The binder covered a surface of the Clp protease adapter protein ClpS where an arginine-rich loop lay beside a short stretch of strand and the helix following it. This surface offered small hydrophobic patches and exposed backbone, bordered by positively charged side chains. All structures and outcomes described here were computed, and none was measured.

Target sequence: MAGERKDGGRPQWQQEGEVATRPDDRVRRPRQYRVVLLNDDYTTMEFVVMVLVEIFHHPRQRAIEIMLQVHHQGSGVAGIYPYAIAESKARRVMQLARSQGYPLRCTLEPA

Starting design, a 93-residue minibinder: GKEKLYKFFAKYNASKKDMKFIEILYDNRSKFNDIIKNYKDDEELYEKLKKEFLKRFSDKAKELGISEEKAEILIEHFVEFLIKQIVEKILGR

The starting binder made contact mainly through its third and fourth helices. Helix 3 faced Tyr81, Pro82, Ile85, Ser88 and Lys89 of ClpS, while helix 4 ran from the target loop around Val27 to Arg91 on the target helix. Each variant was made from the running best and compared with it.

The first variant, M19L, replaced a methionine in binder helix 2 that had no lasting contact with ClpS. Predicted affinity was essentially unchanged, and the starting design remained the running best. Leu19 also stayed clear of the target, so this exchange of hydrophobic side chains added nothing to the interface.

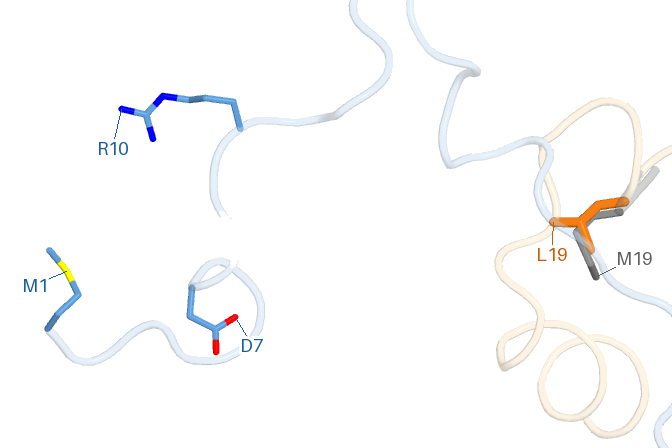
M19L is shown with the old side chain in gray, the new one in orange, and target residues Met1, Asp7 and Arg10 in blue. Throughout, dashed lines are the polar contacts of just the one model drawn; the description keeps to bonds found in a majority of the models.

S67H put a histidine in place of a binder loop serine that did not engage the target. The calculation showed no preference, and Ser67 was retained. Despite its greater size, the imidazole ring found no regular partner on ClpS.

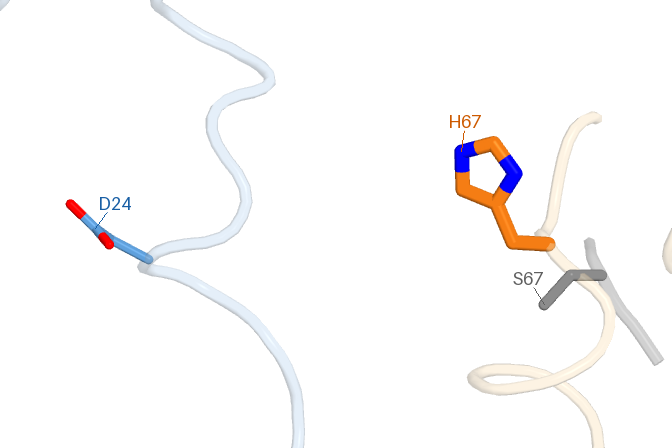
S67H is shown with target residue Asp24.

K17T exchanged a helix 2 lysine, also outside the interface, for threonine. The mutation was predicted to be harmless but was not carried forward. Thr17 formed no persistent contact either, which suggested that the charge here mattered little to the target.

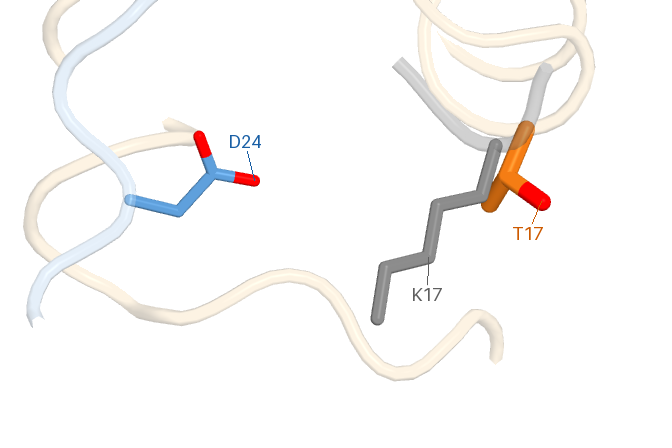
K17T is shown with Asp24 of ClpS.

A14Q lengthened a binder loop alanine that only grazed target Val27. Predicted affinity held level, and the alanine stayed. Gln14 brushed Val27 just as lightly, and its amide gained no hydrogen bond to the target.

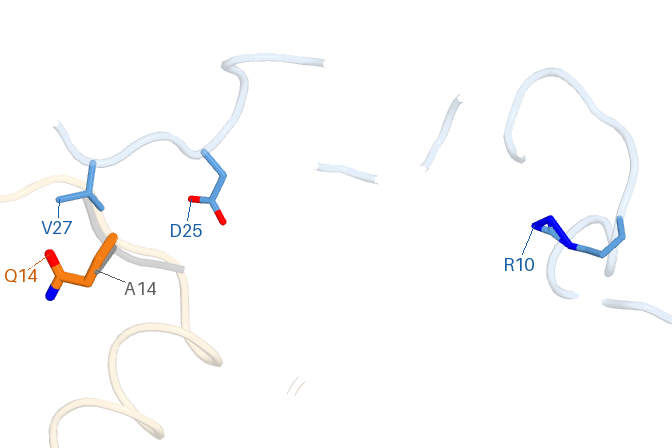
A14Q is shown with target residues Arg10, Asp25 and Val27.

D42E added a methylene group to an aspartate in binder helix 3. Asp42 had rested against target Ile85 and Ser88, with a hydrogen bond to Ser88 and a salt bridge to Lys89. The mutation was favored by the calculation, and this variant became the running best. Glu42 kept the Ile85 and Ser88 interactions, but now lay against target Arg92 and paired with its charge instead of that of Lys89. Elsewhere, binder Asn13 met target Arg26, and binder Ile73 met Arg28. The extra length probably let the carboxylate reach farther along the basic target helix without releasing Ser88.

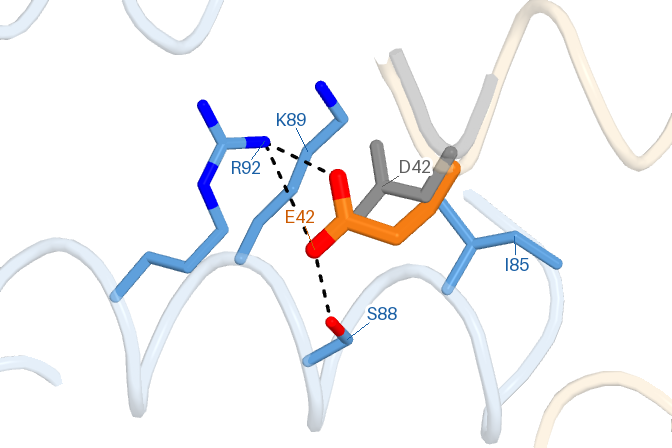
D42E is shown with target Ile85, Ser88, Lys89 and Arg92, the old binder superimposed on the new pose.

Y12W enlarged an aromatic residue in binder helix 1 that leaned on target Val27. The calculation rated the variant about equal to the running best, so Tyr12 was kept. Trp12 only skimmed Val27, and the recently formed contacts of binder Asn13 and Ile73 disappeared, apparently at little cost.

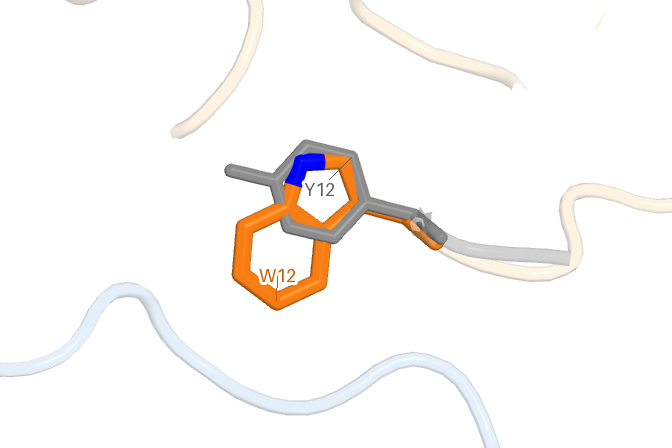
Y12W is shown with the old binder superimposed on the new pose and no target residue near enough to draw.

K84L placed a leucine in binder helix 4, where the lysine had made only glancing contact with target Ala84. Predicted affinity increased greatly, and the mutation joined D42E in the running best. Leu84 nestled against Tyr83, Ala84 and Glu87 of ClpS. A branched hydrocarbon probably suited the aromatic ring and methyl group there better than a flexible lysine whose charged tip preferred water. The surroundings also adjusted: binder Glu42 gained a salt bridge to target Lys89, binder Glu80 and Leu91 reached target Pro30 and Arg92 respectively, and binder Asn13 left Arg26.

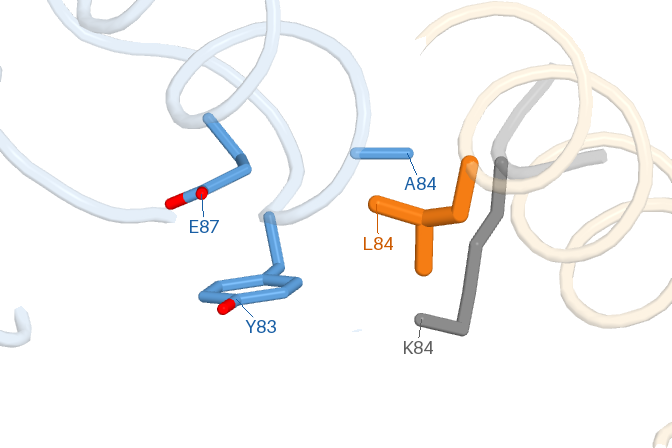
K84L is shown with target residues Tyr83, Ala84 and Glu87.

L91F introduced an aromatic ring at the end of binder helix 4, where the leucine now sat against target Arg92 and Gln95. It was predicted to be helpful and was carried forward. Phe91 kept both neighbors and added target Arg91, although binder Leu74 lost its contact with Val27. The broad, flat ring likely covered more of these long side chains, since arginine can offer both a hydrocarbon stem and a planar charged group to an aromatic partner.

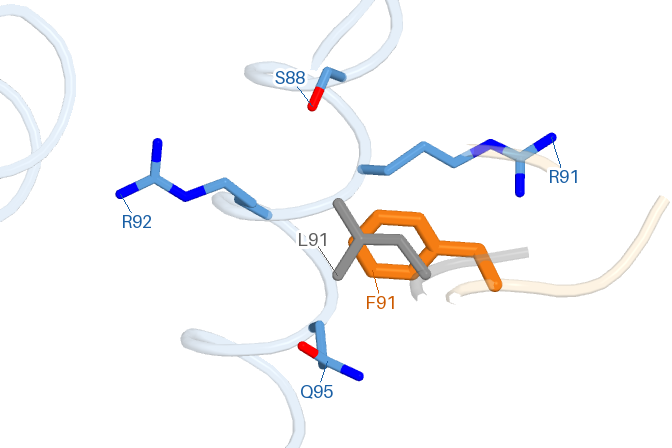
L91F is shown with Ser88, Arg91, Arg92 and Gln95 of ClpS.

S15I swapped a binder loop serine with no regular target partner for isoleucine. The variant was disfavored by the calculation and set aside. Ile15 made only a marginal contact with target Asp24, which did not explain the result. A bulky, branched side chain may have fitted the loop less well than serine.

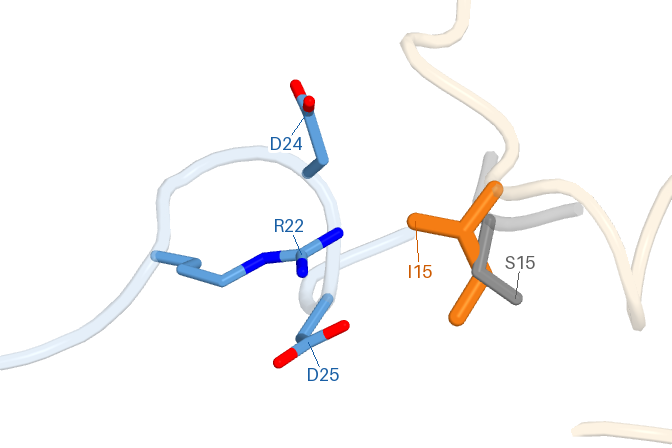
S15I is shown with target residues Arg22, Asp24 and Asp25.

K70Q removed the charge from a helix 4 lysine that, in the running best, only brushed target Asp24 and Val27. Predicted affinity increased, making this variant the running best. Gln70 retained just a light touch on Val27, while binder Leu74 settled back against that valine. The neutral amide may have been easier to accommodate beside the arginine-rich loop, but its own contacts did not account for the gain.

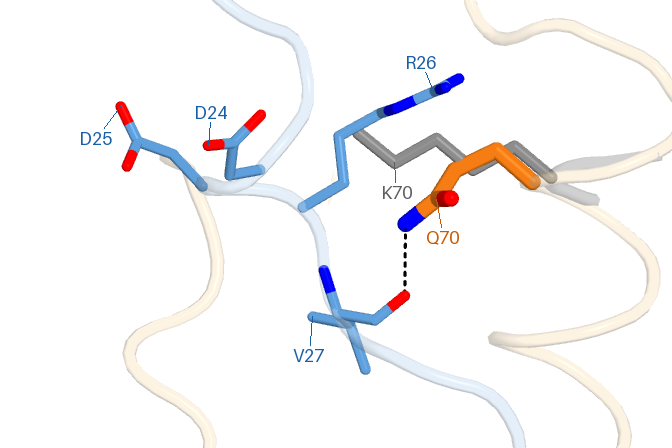
K70Q is shown with target Asp24, Asp25, Arg26 and Val27.

I73S substituted serine for a helix 4 isoleucine that lay across target Val27, Arg28 and Arg29. The mutation was predicted to be harmful, and Ile73 stayed. Ser73 reached only Arg29, and binder Lys50 now came close to that same positively charged residue. Lost hydrophobic cover over the target loop was the likely cause, perhaps compounded by charge repulsion.

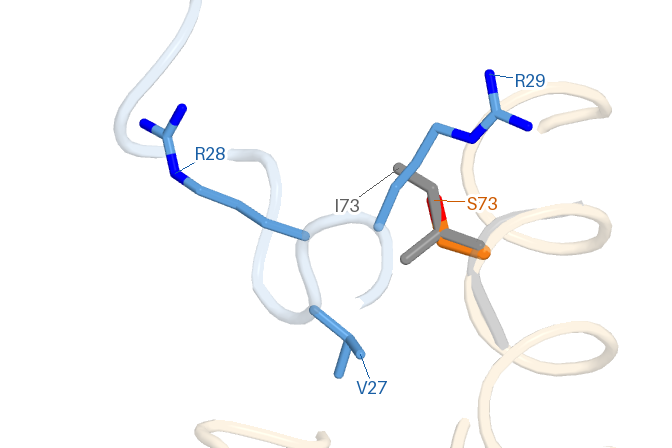
I73S is shown with Val27, Arg28 and Arg29 of ClpS.

K20E reversed the charge of a helix 2 lysine that lay away from the interface. Predicted affinity hardly moved, and the mutation was not adopted. Glu20 likewise had no partner, so it was presumably too distant to benefit from the basic residues of ClpS.

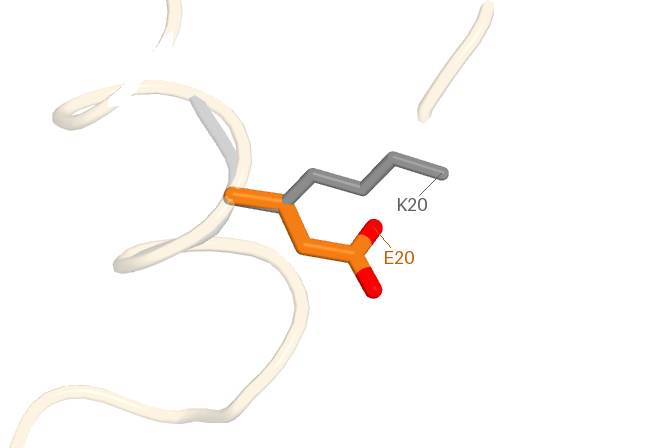
K20E is shown with the old binder overlaid on the new pose and no target residue within drawing range.

E80Q neutralized a helix 4 glutamate that rested on target Pro82 and Ala84 and hydrogen-bonded to the backbone of Tyr83 and Ala84. The calculation was indifferent, and Glu80 was retained. Gln80 reproduced all of these interactions. Like a carboxylate, an amide oxygen can accept hydrogen bonds from the NH groups exposed at the start of a helix, so the position seemed to depend little on charge.

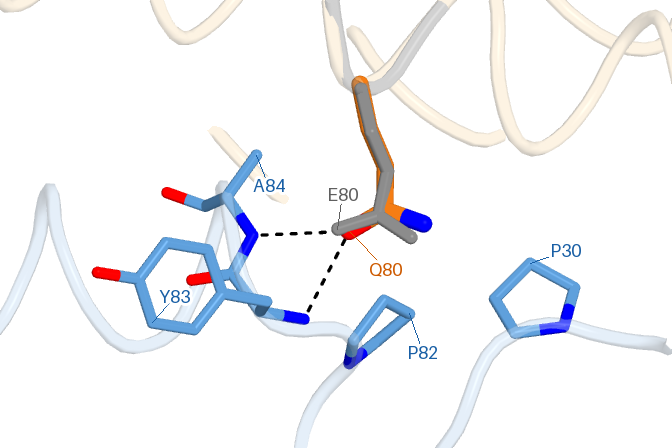
E80Q is shown with target residues Pro30, Pro82, Tyr83 and Ala84.

H77F exchanged one ring for another in binder helix 4. His77 had formed a hydrogen bond to the backbone of target Arg28 while lying against Pro30. Predicted affinity decreased sharply, and the histidine was kept. Phe77 contacted Arg29 and Pro30, but the hydrogen bond was gone and the binder shifted on the target. With no ring nitrogen, phenylalanine could not satisfy the Arg28 backbone, which suggested that this polar link helped hold the binder in register.

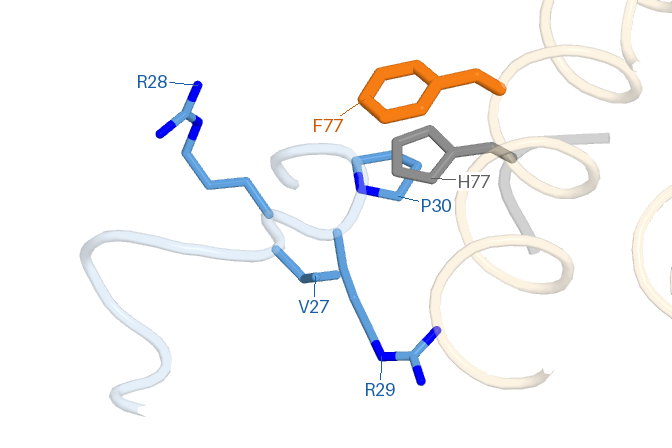
H77F is shown with target Val27, Arg28, Arg29 and Pro30.

E43Y replaced a helix 3 glutamate that touched target Tyr81 and Lys89 and formed a salt bridge with the lysine. The mutation was predicted to be harmless, leaving the running best as it was. Tyr43 kept only the Tyr81 contact. Either the salt bridge contributed little or contact between the rings made up for it.

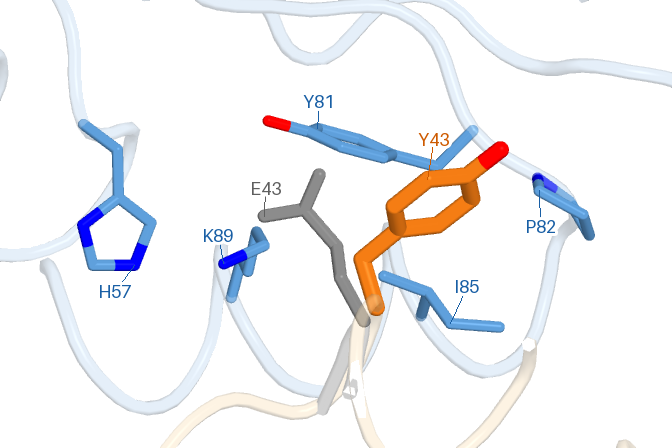
E43Y is shown with target His57, Tyr81, Pro82, Ile85 and Lys89.

E43H put a smaller ring in place of the same glutamate, between target Tyr81 and Lys89. Predicted affinity stayed about the same, and Glu43 remained. His43 touched Tyr81 alone, while binder Glu42 moved against Lys89 and hydrogen-bonded to its backbone, and binder Leu84 lost target Glu87. Together, the two variants suggested that the salt bridge from position 43 was dispensable, perhaps because neighboring binder acids could also partner Lys89.

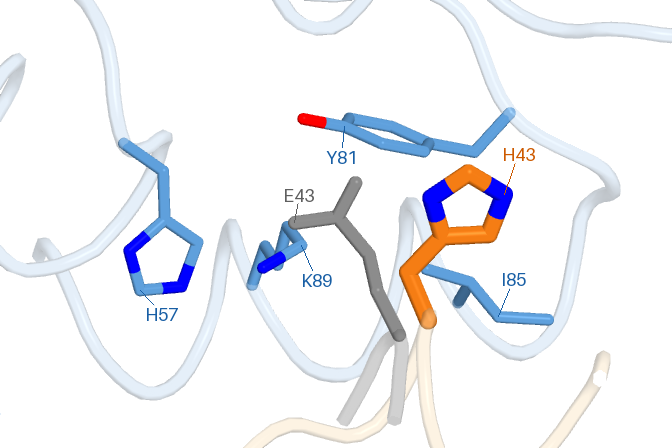
E43H is shown with His57, Tyr81, Ile85 and Lys89 of ClpS.

I83L moved the branch point of a helix 4 side chain that rested against target Ala84. The calculation favored neither form, and Ile83 was retained. Leu83 made the same contact, so either hydrophobic shape appeared adequate to cover the small alanine.

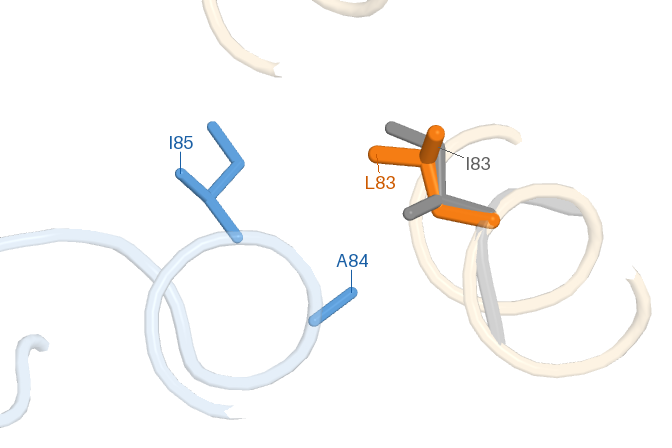
I83L is shown with target residues Ala84 and Ile85.

The best design overall carried D42E, K84L, L91F and K70Q. The calculation favored it strongly over the starting design and modelled its interface with confidence.

Final sequence: GKEKLYKFFAKYNASKKDMKFIEILYDNRSKFNDIIKNYKDEEELYEKLKKEFLKRFSDKAKELGISEEQAEILIEHFVEFLILQIVEKIFGR

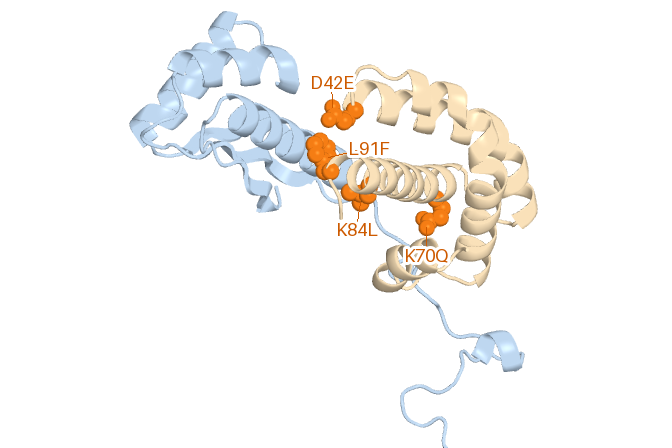
The whole final complex is shown with ClpS in pale blue, the binder in pale orange, and side chains that differ from the start as orange spheres.

Taken together, the predictions favored a binder whose helix 4 joined hydrophobic packing to backbone hydrogen bonds. Along the target loop, this meant a substantial nonpolar side chain at binder position 73, a histidine at 77 bonded to the Arg28 backbone, and glutamine rather than lysine at 70. Along the target helix, leucine at binder position 84 gave the largest predicted gain, and phenylalanine at 91 suited the cluster of Arg91, Arg92 and Gln95. Binder position 80 accepted glutamate or glutamine as a backbone partner, and position 83 accepted isoleucine or leucine.

In binder helix 3, the predictions favored an acid at position 42 long enough to reach target Arg92 while holding Ser88, whereas position 43 tolerated acidic or aromatic side chains beside Tyr81. Mutations outside the interface brought no predicted benefit. The changes to avoid were shrinking binder Ile73 to serine, placing isoleucine in the loop at position 15 and, above all, trading the hydrogen-bonding ring of His77 for a purely hydrophobic one.